The target is a DUF1330 domain-containing protein, possibly just one domain of it, and the binder is a nanobody (VHH).

Target sequence: MTQTNAIILSFDADKAEEFERLFEKEVLPLWRRFKAEGKFVSASLTPVQDGNQGKRGVRDYILHVEVPSMSEHEAFDTNPDFTRFLPKAQEMQVAEPLVFLGQTLFQV

Starting nanobody: QLQLVESGGGLVQAGGSLRLSCTASGSTYFMGWFRQGPGKEREFVAYIVSSDGSTYYADSVKGRFTISRDNAKNTLYLQMNSLKSEDTAVYYCAALTRRLFGYFVWGKGTRVTVSS

This is the structural model for those sequences.
């Protein structure tokens, strides 16, 4: 049974492309490493295109990670490369992330 | 809102020791230390994971610094030994109140000056 973690990130729309480039440069390589080592089952970052049309100046993202257990995601969250990235991202965020955690009940 | 209060900074001679403290006003998931030297970017120093007590250190401080936490007092410590002039910085306590893609709360910082 795996752990699904879903996170809604909200960024200044004027900085969304900067955030995406920073993420690609600093986080995506770490995601690939964790996937290759079996610590992540899957991970994705998806810009929201519907459902936030009333939020002027804000770009929302769905960050979705599936892991064998929470300890793998905690290891990622506390990895120095990621913790170095976090303050940079926080300067562009307009709100705290919304975080949803759960054990995967059904999967195909 | 979560607040973090650092203390213990000061002037110390190279080779000396200093202990920093950080008290959190509420529950934290993760606590750690960052530092910013003159003209430099803020850099990671050390952190401790609340759930299992795992610790991580920057290469530049391994073997010299020890991070620990007193859960009953909600207080994070950084024992700094064998201090060098390059350890001179403002040291910031940082915490996450929730898991996953953390949103750091920062203390105001405590200044450490290492004289040679």

The site is largely helical, running from target M70 to E91, and is bordered by a loop spanning target Q93 to P97 and by strands carrying target I7, V99 and L101. Numbering is sequential along each chain and follows no antibody scheme.

All structures and binding changes here come from a computer model, not from experiment. Each design mutates the baseline, the best nanobody so far, and its mutations carry forward only if it becomes the new baseline.

## Design 1

The nanobody changes from Y to I at position 29, where the tyrosine rests against target E74 and hydrogen-bonds to it. Predicted affinity rises, and this becomes the baseline.

I29 still touches target E74, without the hydrogen bond, and the nanobody shifts. Its Y47 and Y56 reach target P80 and its L96 meets target D77, while its R99 leaves target M70 and its L100 leaves target N5 and H73. The gain may owe more to this repositioning than to isoleucine's own contact.

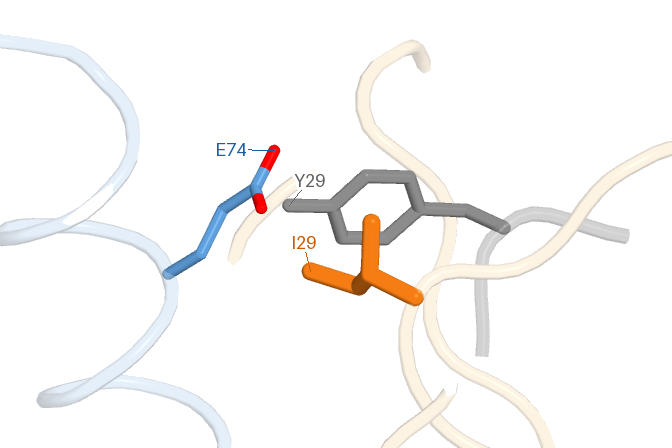
Y to I at position 29, with the old side chain in gray, the new one in orange and target E74 in blue. Each close-up shows one of several predicted models, with close polar atoms joined by dashes; the description keeps to bonds found in a majority of the models.

## Design 2

Two mutations come together: Y to T at position 47 and F to P at position 101. Binder Y47 touches target T78 and P80, hydrogen-bonding to the former's backbone. Binder F101 lies against target I7, M70, H73, E74 and D77. Predicted affinity rises, so both mutations enter the baseline.

T47 makes no lasting contact, and P101 sits against target D77 and V99. Binder R98 loses target M70, and binder G102 loses its backbone hydrogen bond to target D77. These contacts do not explain the gain. Proline may stiffen the binding loop, but neither mutation is tested alone.

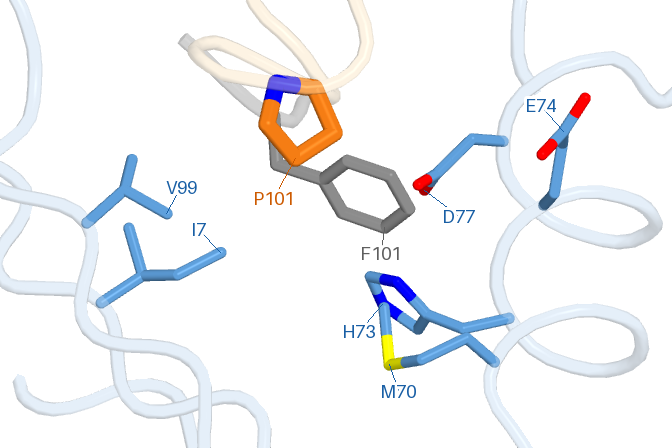
F to P at position 101, among target I7, M70, H73, E74, D77 and V99.

## Design 3

This design combines Y to F at position 56 with F to Y at position 104. Binder Y56 touches target P80. Binder F104 lies across target T83, L86 and P87, and its backbone hydrogen-bonds to target Q90.

Predicted affinity falls sharply, and the baseline stands. One ring loses a hydroxyl and the other gains one, but with no reliable model of the complex, the cause is unclear.

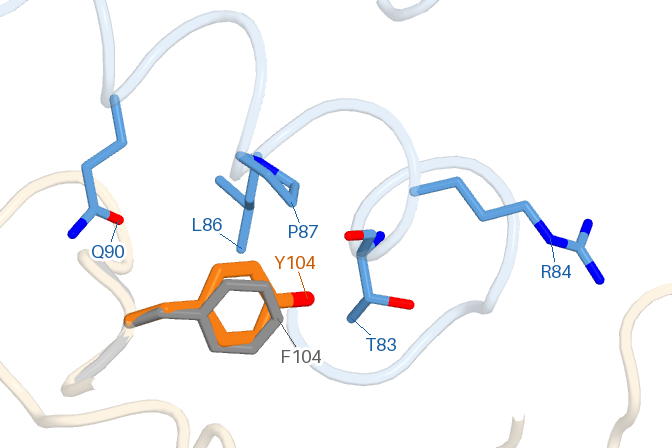
F to Y at position 104, overlaid on the baseline pose beside target T83, R84, L86, P87 and Q90.

## Design 4

The mutation is R to S at position 99, where arginine only grazes target V99. Predicted affinity is essentially unchanged, and the baseline keeps R99. Serine grazes the same residue, suggesting that the long, charged side chain adds little here.

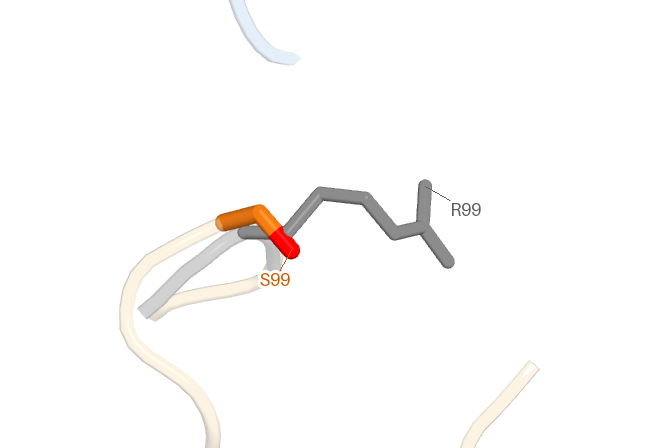
R to S at position 99, with no target residue near enough to be drawn.

## Design 5

R to Y at position 98 accompanies F to D at position 104. Binder R98 forms a salt bridge with target E74, while binder F104 covers target T83, L86 and P87.

There is a large fall in predicted affinity, and neither mutation is kept. The model cannot place the nanobody with confidence. Losing a charge pair and putting a carboxylate on a mostly nonpolar patch could both contribute.

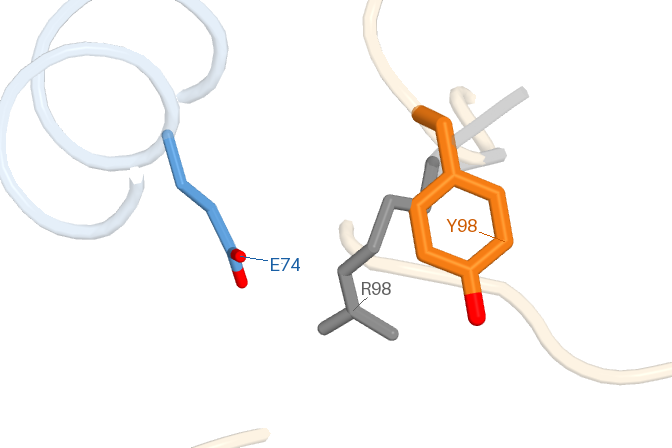
R to Y at position 98, overlaid on the baseline pose near target E74.

## Design 6

The mutations are F to T at position 30 and L to R at position 100. Binder F30 contacts target T78 and T83, and binder L100 contacts target E96 and P97. Predicted affinity falls, so the baseline stays.

T30 only brushes target T78. R100 forms a salt bridge with target E96 but leaves target P97, and the backbone of binder Y57 gains a hydrogen bond to target R84. The new polar contacts apparently do not repay the lost packing.

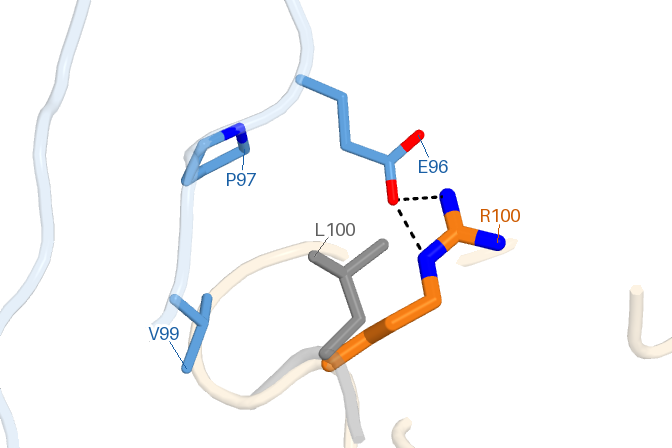
L to R at position 100, beside target E96, P97 and V99.

## Design 7

Here the change is Y to P at position 103, whose ring lies against target Q90, Q93, E96 and P97. Predicted affinity falls steeply, and Y103 is retained.

No dependable binding pose emerges. Proline lacks tyrosine's broad face and restricts the backbone, so the loss may reflect packing, loop shape or both.

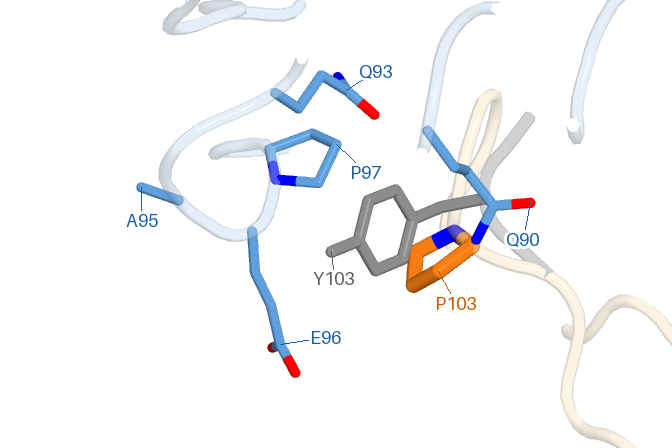
Y to P at position 103, with target Q90, Q93, A95, E96 and P97.

## Design 8

I to N at position 29 is paired with V to H at position 49. Both original residues touch target T78, and the isoleucine also touches target E74. Predicted affinity falls, leaving the baseline in place.

H49 contacts target T78 and hydrogen-bonds to it, but N29 only skims its two partners. Looser packing at position 29, or the cost of stripping water from more polar side chains, may outweigh the new bond.

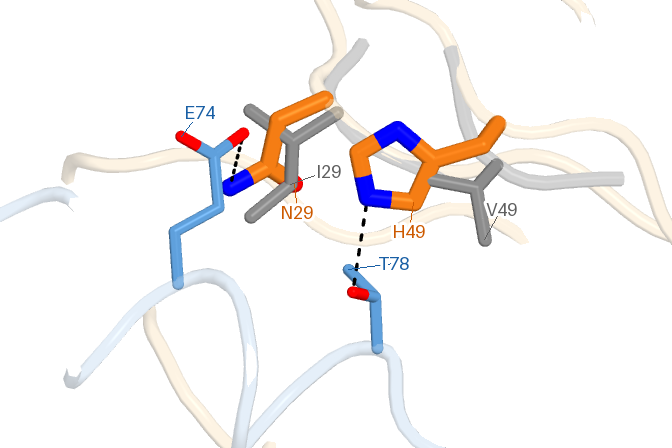
I to N at position 29 and V to H at position 49, near target E74 and T78.

## Design 9

Next come L to G at position 100 and F to I at position 104. The leucine touches target E96 and P97, and the phenylalanine spans target T83, L86 and P87. The result is a fall in predicted affinity, and both mutations are dropped.

G100 has no stable contact. I104 keeps target L86, P87 and the backbone bond to target Q90, but misses target T83. Reduced nonpolar contact at both positions is a plausible cause.

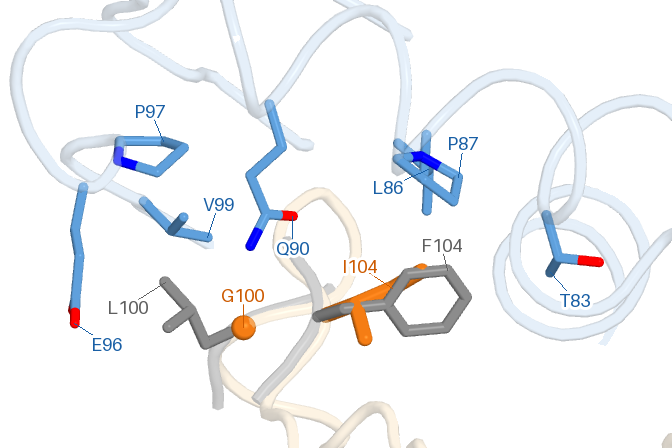
F to I at position 104 and L to G at position 100, with target T83, L86, P87, Q90, E96 and P97.

## Design 10

This design makes F to Y at position 30 and S to T at position 51. Binder F30 rests on target T78 and T83, while binder S51 just reaches target E74. Predicted affinity holds about level, and the baseline is unchanged.

Y30 keeps both ring contacts, suggesting room for a hydroxyl. T51 makes no consistent contact, and binder V49 slips off target T78.

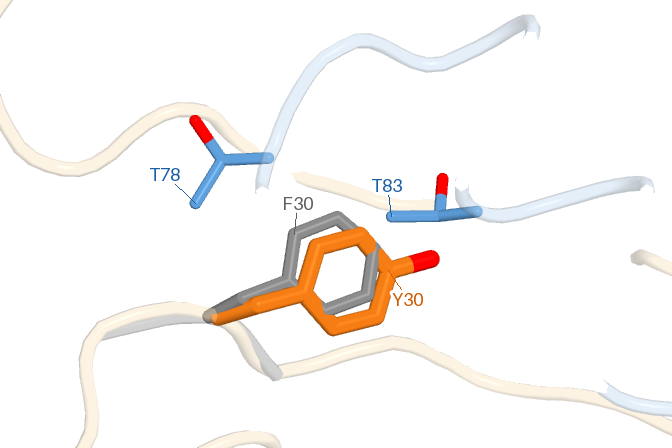
F to Y at position 30, against target T78 and T83.

## Design 11

I to F at position 29 joins Y to K at position 103. The isoleucine contacts target E74 and T78, and the tyrosine contacts target Q90, Q93, E96 and P97.

Predicted affinity falls far below the baseline, which remains. The pose is uncertain. Flexible lysine may be a poor substitute for a flat ring, even near acidic target E96, though added bulk at position 29 could also matter.

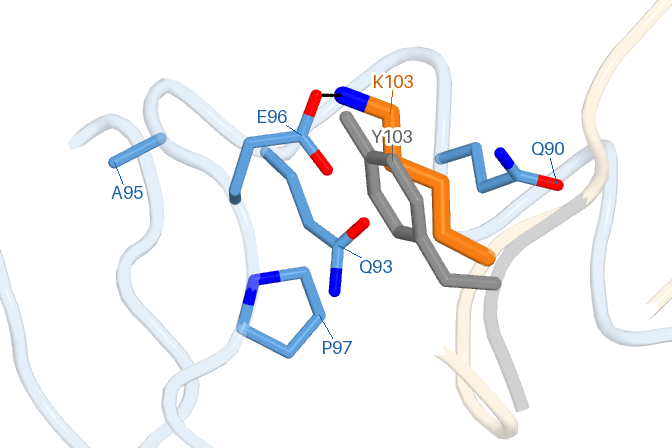
Y to K at position 103, beside target Q90, Q93, A95, E96 and P97.

## Design 12

The pair is L to W at position 96 and Y to S at position 103. Binder L96 touches target L86, and binder Y103 lies against target Q90 and the adjoining loop.

Predicted affinity falls heavily, and the pair is set aside. The model settles on no clear pose. Losing the ring at position 103 would fit designs 7 and 11, but tryptophan may also crowd the interface.

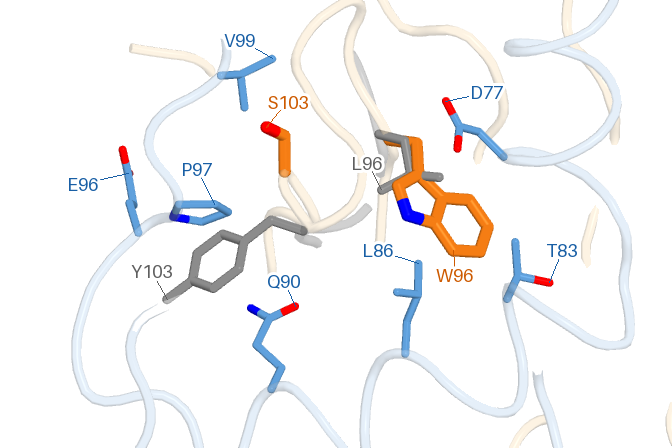
Y to S at position 103 and L to W at position 96, overlaid on the baseline pose near target D77, L86, Q90, E96 and P97.

## Design 13

G to W at position 102 comes with F to Y at position 104. The glycine lightly touches target F82 and L86, and the phenylalanine covers target T83, L86 and P87. Predicted affinity stays about the same, so neither is adopted.

W102 reaches a hydrophobic cluster of target L9, F19, F23, L63, F82, F85 and L86. Y104 keeps phenylalanine's contacts and adds a hydrogen bond to the backbone of target T83. Binder P101 gains target I7, while binder L100 loses target P97. More contact, then, need not improve the prediction. Tyrosine can evidently fit at position 104 in this setting, so design 3 does not rule it out.

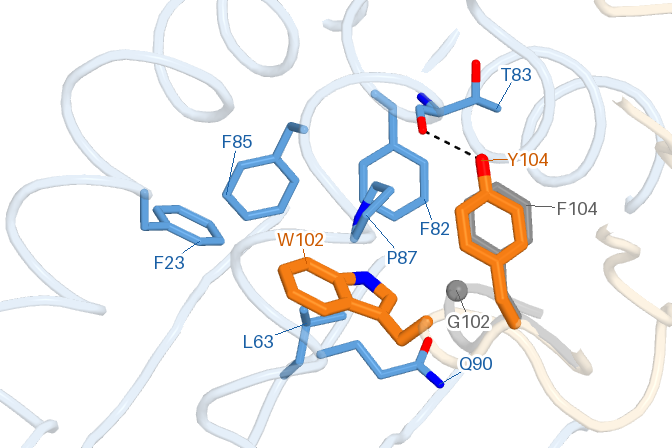
G to W at position 102 and F to Y at position 104, among target F23, L63, F82, T83, F85, P87 and Q90.

## Design 14

The mutations are F to S at position 30 and F to H at position 104. The first ring touches target T78 and T83, and the second target T83, L86 and P87.

Predicted affinity falls sharply, and the baseline keeps both rings. No trustworthy pose is found, perhaps because two neighboring nonpolar contacts turn polar at once.

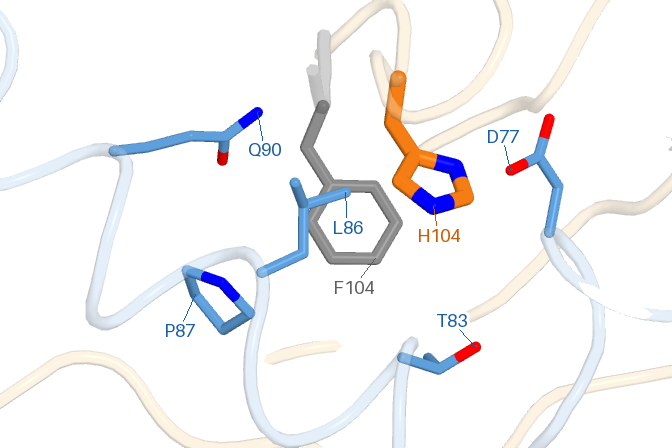
F to H at position 104, with target D77, T83, L86, P87 and Q90.

## Design 15

R to L at position 98 is combined with L to I at position 100. The arginine pairs with target E74, and the leucine at position 100 touches target E96 and P97. Predicted affinity falls, and neither carries forward.

L98 only grazes target E74 and L101, while I100 retains just target P97. The missing salt bridge is a likely contributor, although its effect is not isolated.

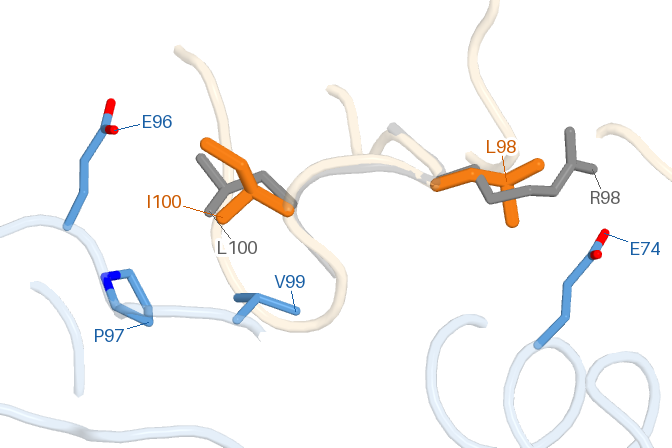
L to I at position 100 and R to L at position 98, near target E74, E96, P97 and V99.

## Design 16

The sole mutation is F to N at position 104, replacing the ring over target T83, L86 and P87. A steep fall in predicted affinity follows, and F104 stays.

The complex cannot be modelled reliably. With nothing else changed, the likely lesson is that a small polar amide cannot cover this largely hydrophobic patch.

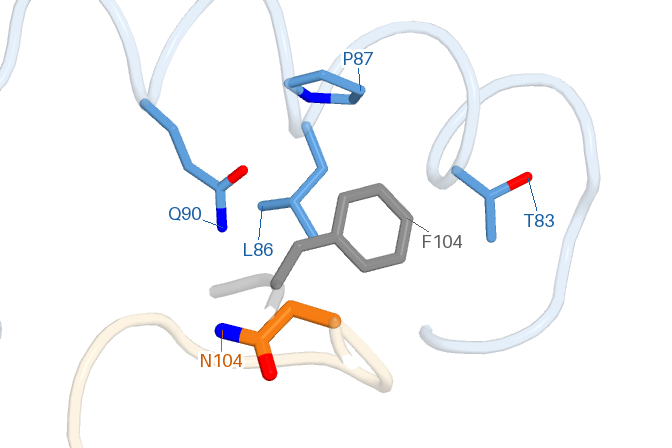
F to N at position 104, beside target T83, L86, P87 and Q90.

## Design 17

F to T at position 30 accompanies F to H at position 104. Both rings touch target T83, with the first also on target T78 and the second on target L86 and P87.

Predicted affinity falls by a wide margin, and the baseline holds. As in design 14, the pose is unresolved. Design 6 also carries T30 and loses less, which casts suspicion on histidine without proving the case.

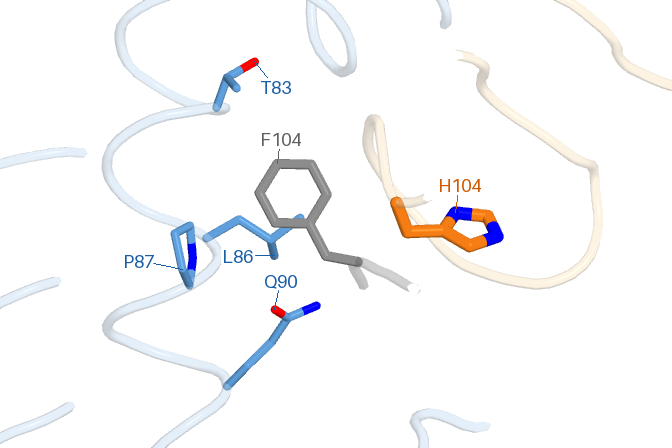
F to H at position 104, facing target T83, L86, P87 and Q90.

## Design 18

This design has S to I at position 54 and F to R at position 104. The serine has no regular target contact, whereas the phenylalanine sits on target T83, L86 and P87.

Predicted affinity falls greatly, and both are discarded. There is no convincing pose to inspect, but a charge on this nonpolar patch is the likelier cause.

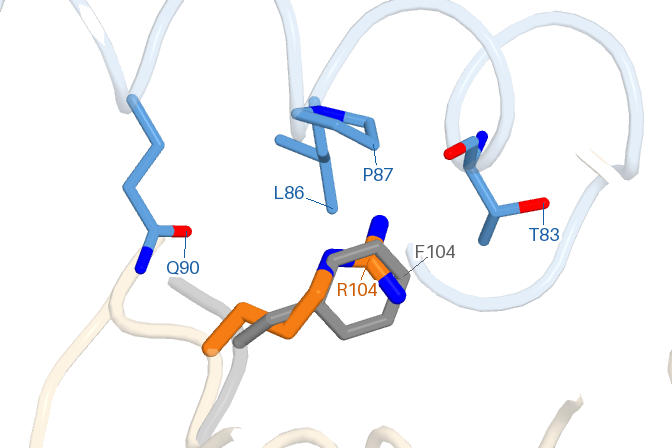
F to R at position 104, overlaid on the baseline pose with target T83, L86, P87 and Q90.

## Design 19

Adjacent residues change: I to Y at position 29 and F to L at position 30. The isoleucine touches target E74 and T78, and the phenylalanine target T78 and T83. Predicted affinity rises, making this the baseline.

Y29 lies against target E74 and D77 and hydrogen-bonds to the latter, while L30 keeps target T78. Binder P101 gains target M70, binder G102 regains its backbone bond to target D77, and binder L100 leaves target P97. Tyrosine is the residue replaced in design 1, so its value probably depends on its neighbors and the pose. Neither mutation can take sole credit.

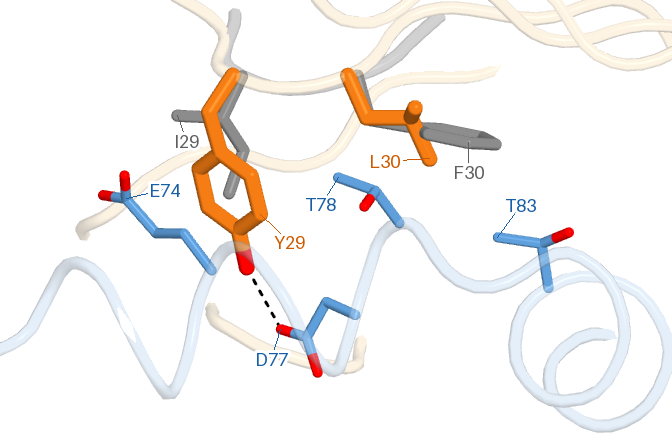
I to Y at position 29 and F to L at position 30, with target E74, D77, T78 and T83.

## What the target wants

Design 19 is the best overall, with a confidently modelled interface and predicted affinity far above the start. It differs from the starting nanobody by L30, T47 and P101.

Final nanobody: QLQLVESGGGLVQAGGSLRLSCTASGSTYLMGWFRQGPGKEREFVATIVSSDGSTYYADSVKGRFTISRDNAKNTLYLQMNSLKSEDTAVYYCAALTRRLPGYFVWGKGTRVTVSS

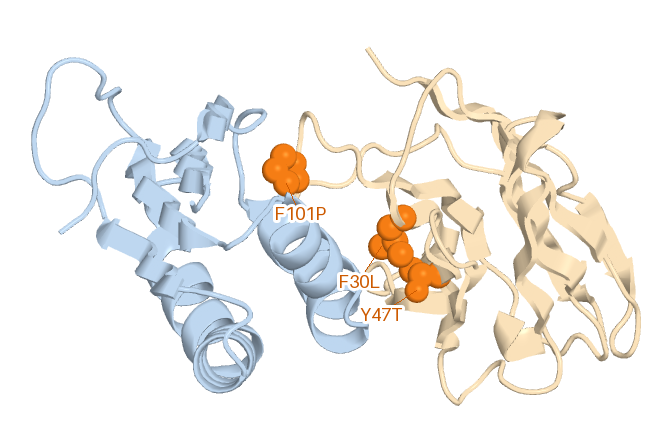
The final complex, with the target in pale blue, the binder in pale orange and side chains that differ from the start as orange spheres.

The predictions most clearly favor two aromatic anchors on the binder: Y103 against target Q90, Q93, E96 and P97, and F104 over target T83, L86 and P87. Tyrosine at position 104 is tolerated alongside binder W102.

Paired mutations give less direct support to a positive charge at position 98 facing target E74, leucine at position 100 beside target E96, and proline at position 101 together with threonine at position 47. The predictions also favor binder Y29 with L30, an arrangement that covers target T78 and gives target D77 hydrogen bonds from the tyrosine and the backbone of binder G102.

They argue against removing the ring at position 103, placing a charged or strongly polar residue at position 104 and, more tentatively, putting small polar residues at positions 29 and 30. On this surface, they generally favor preserving packing over trading it for a new polar contact.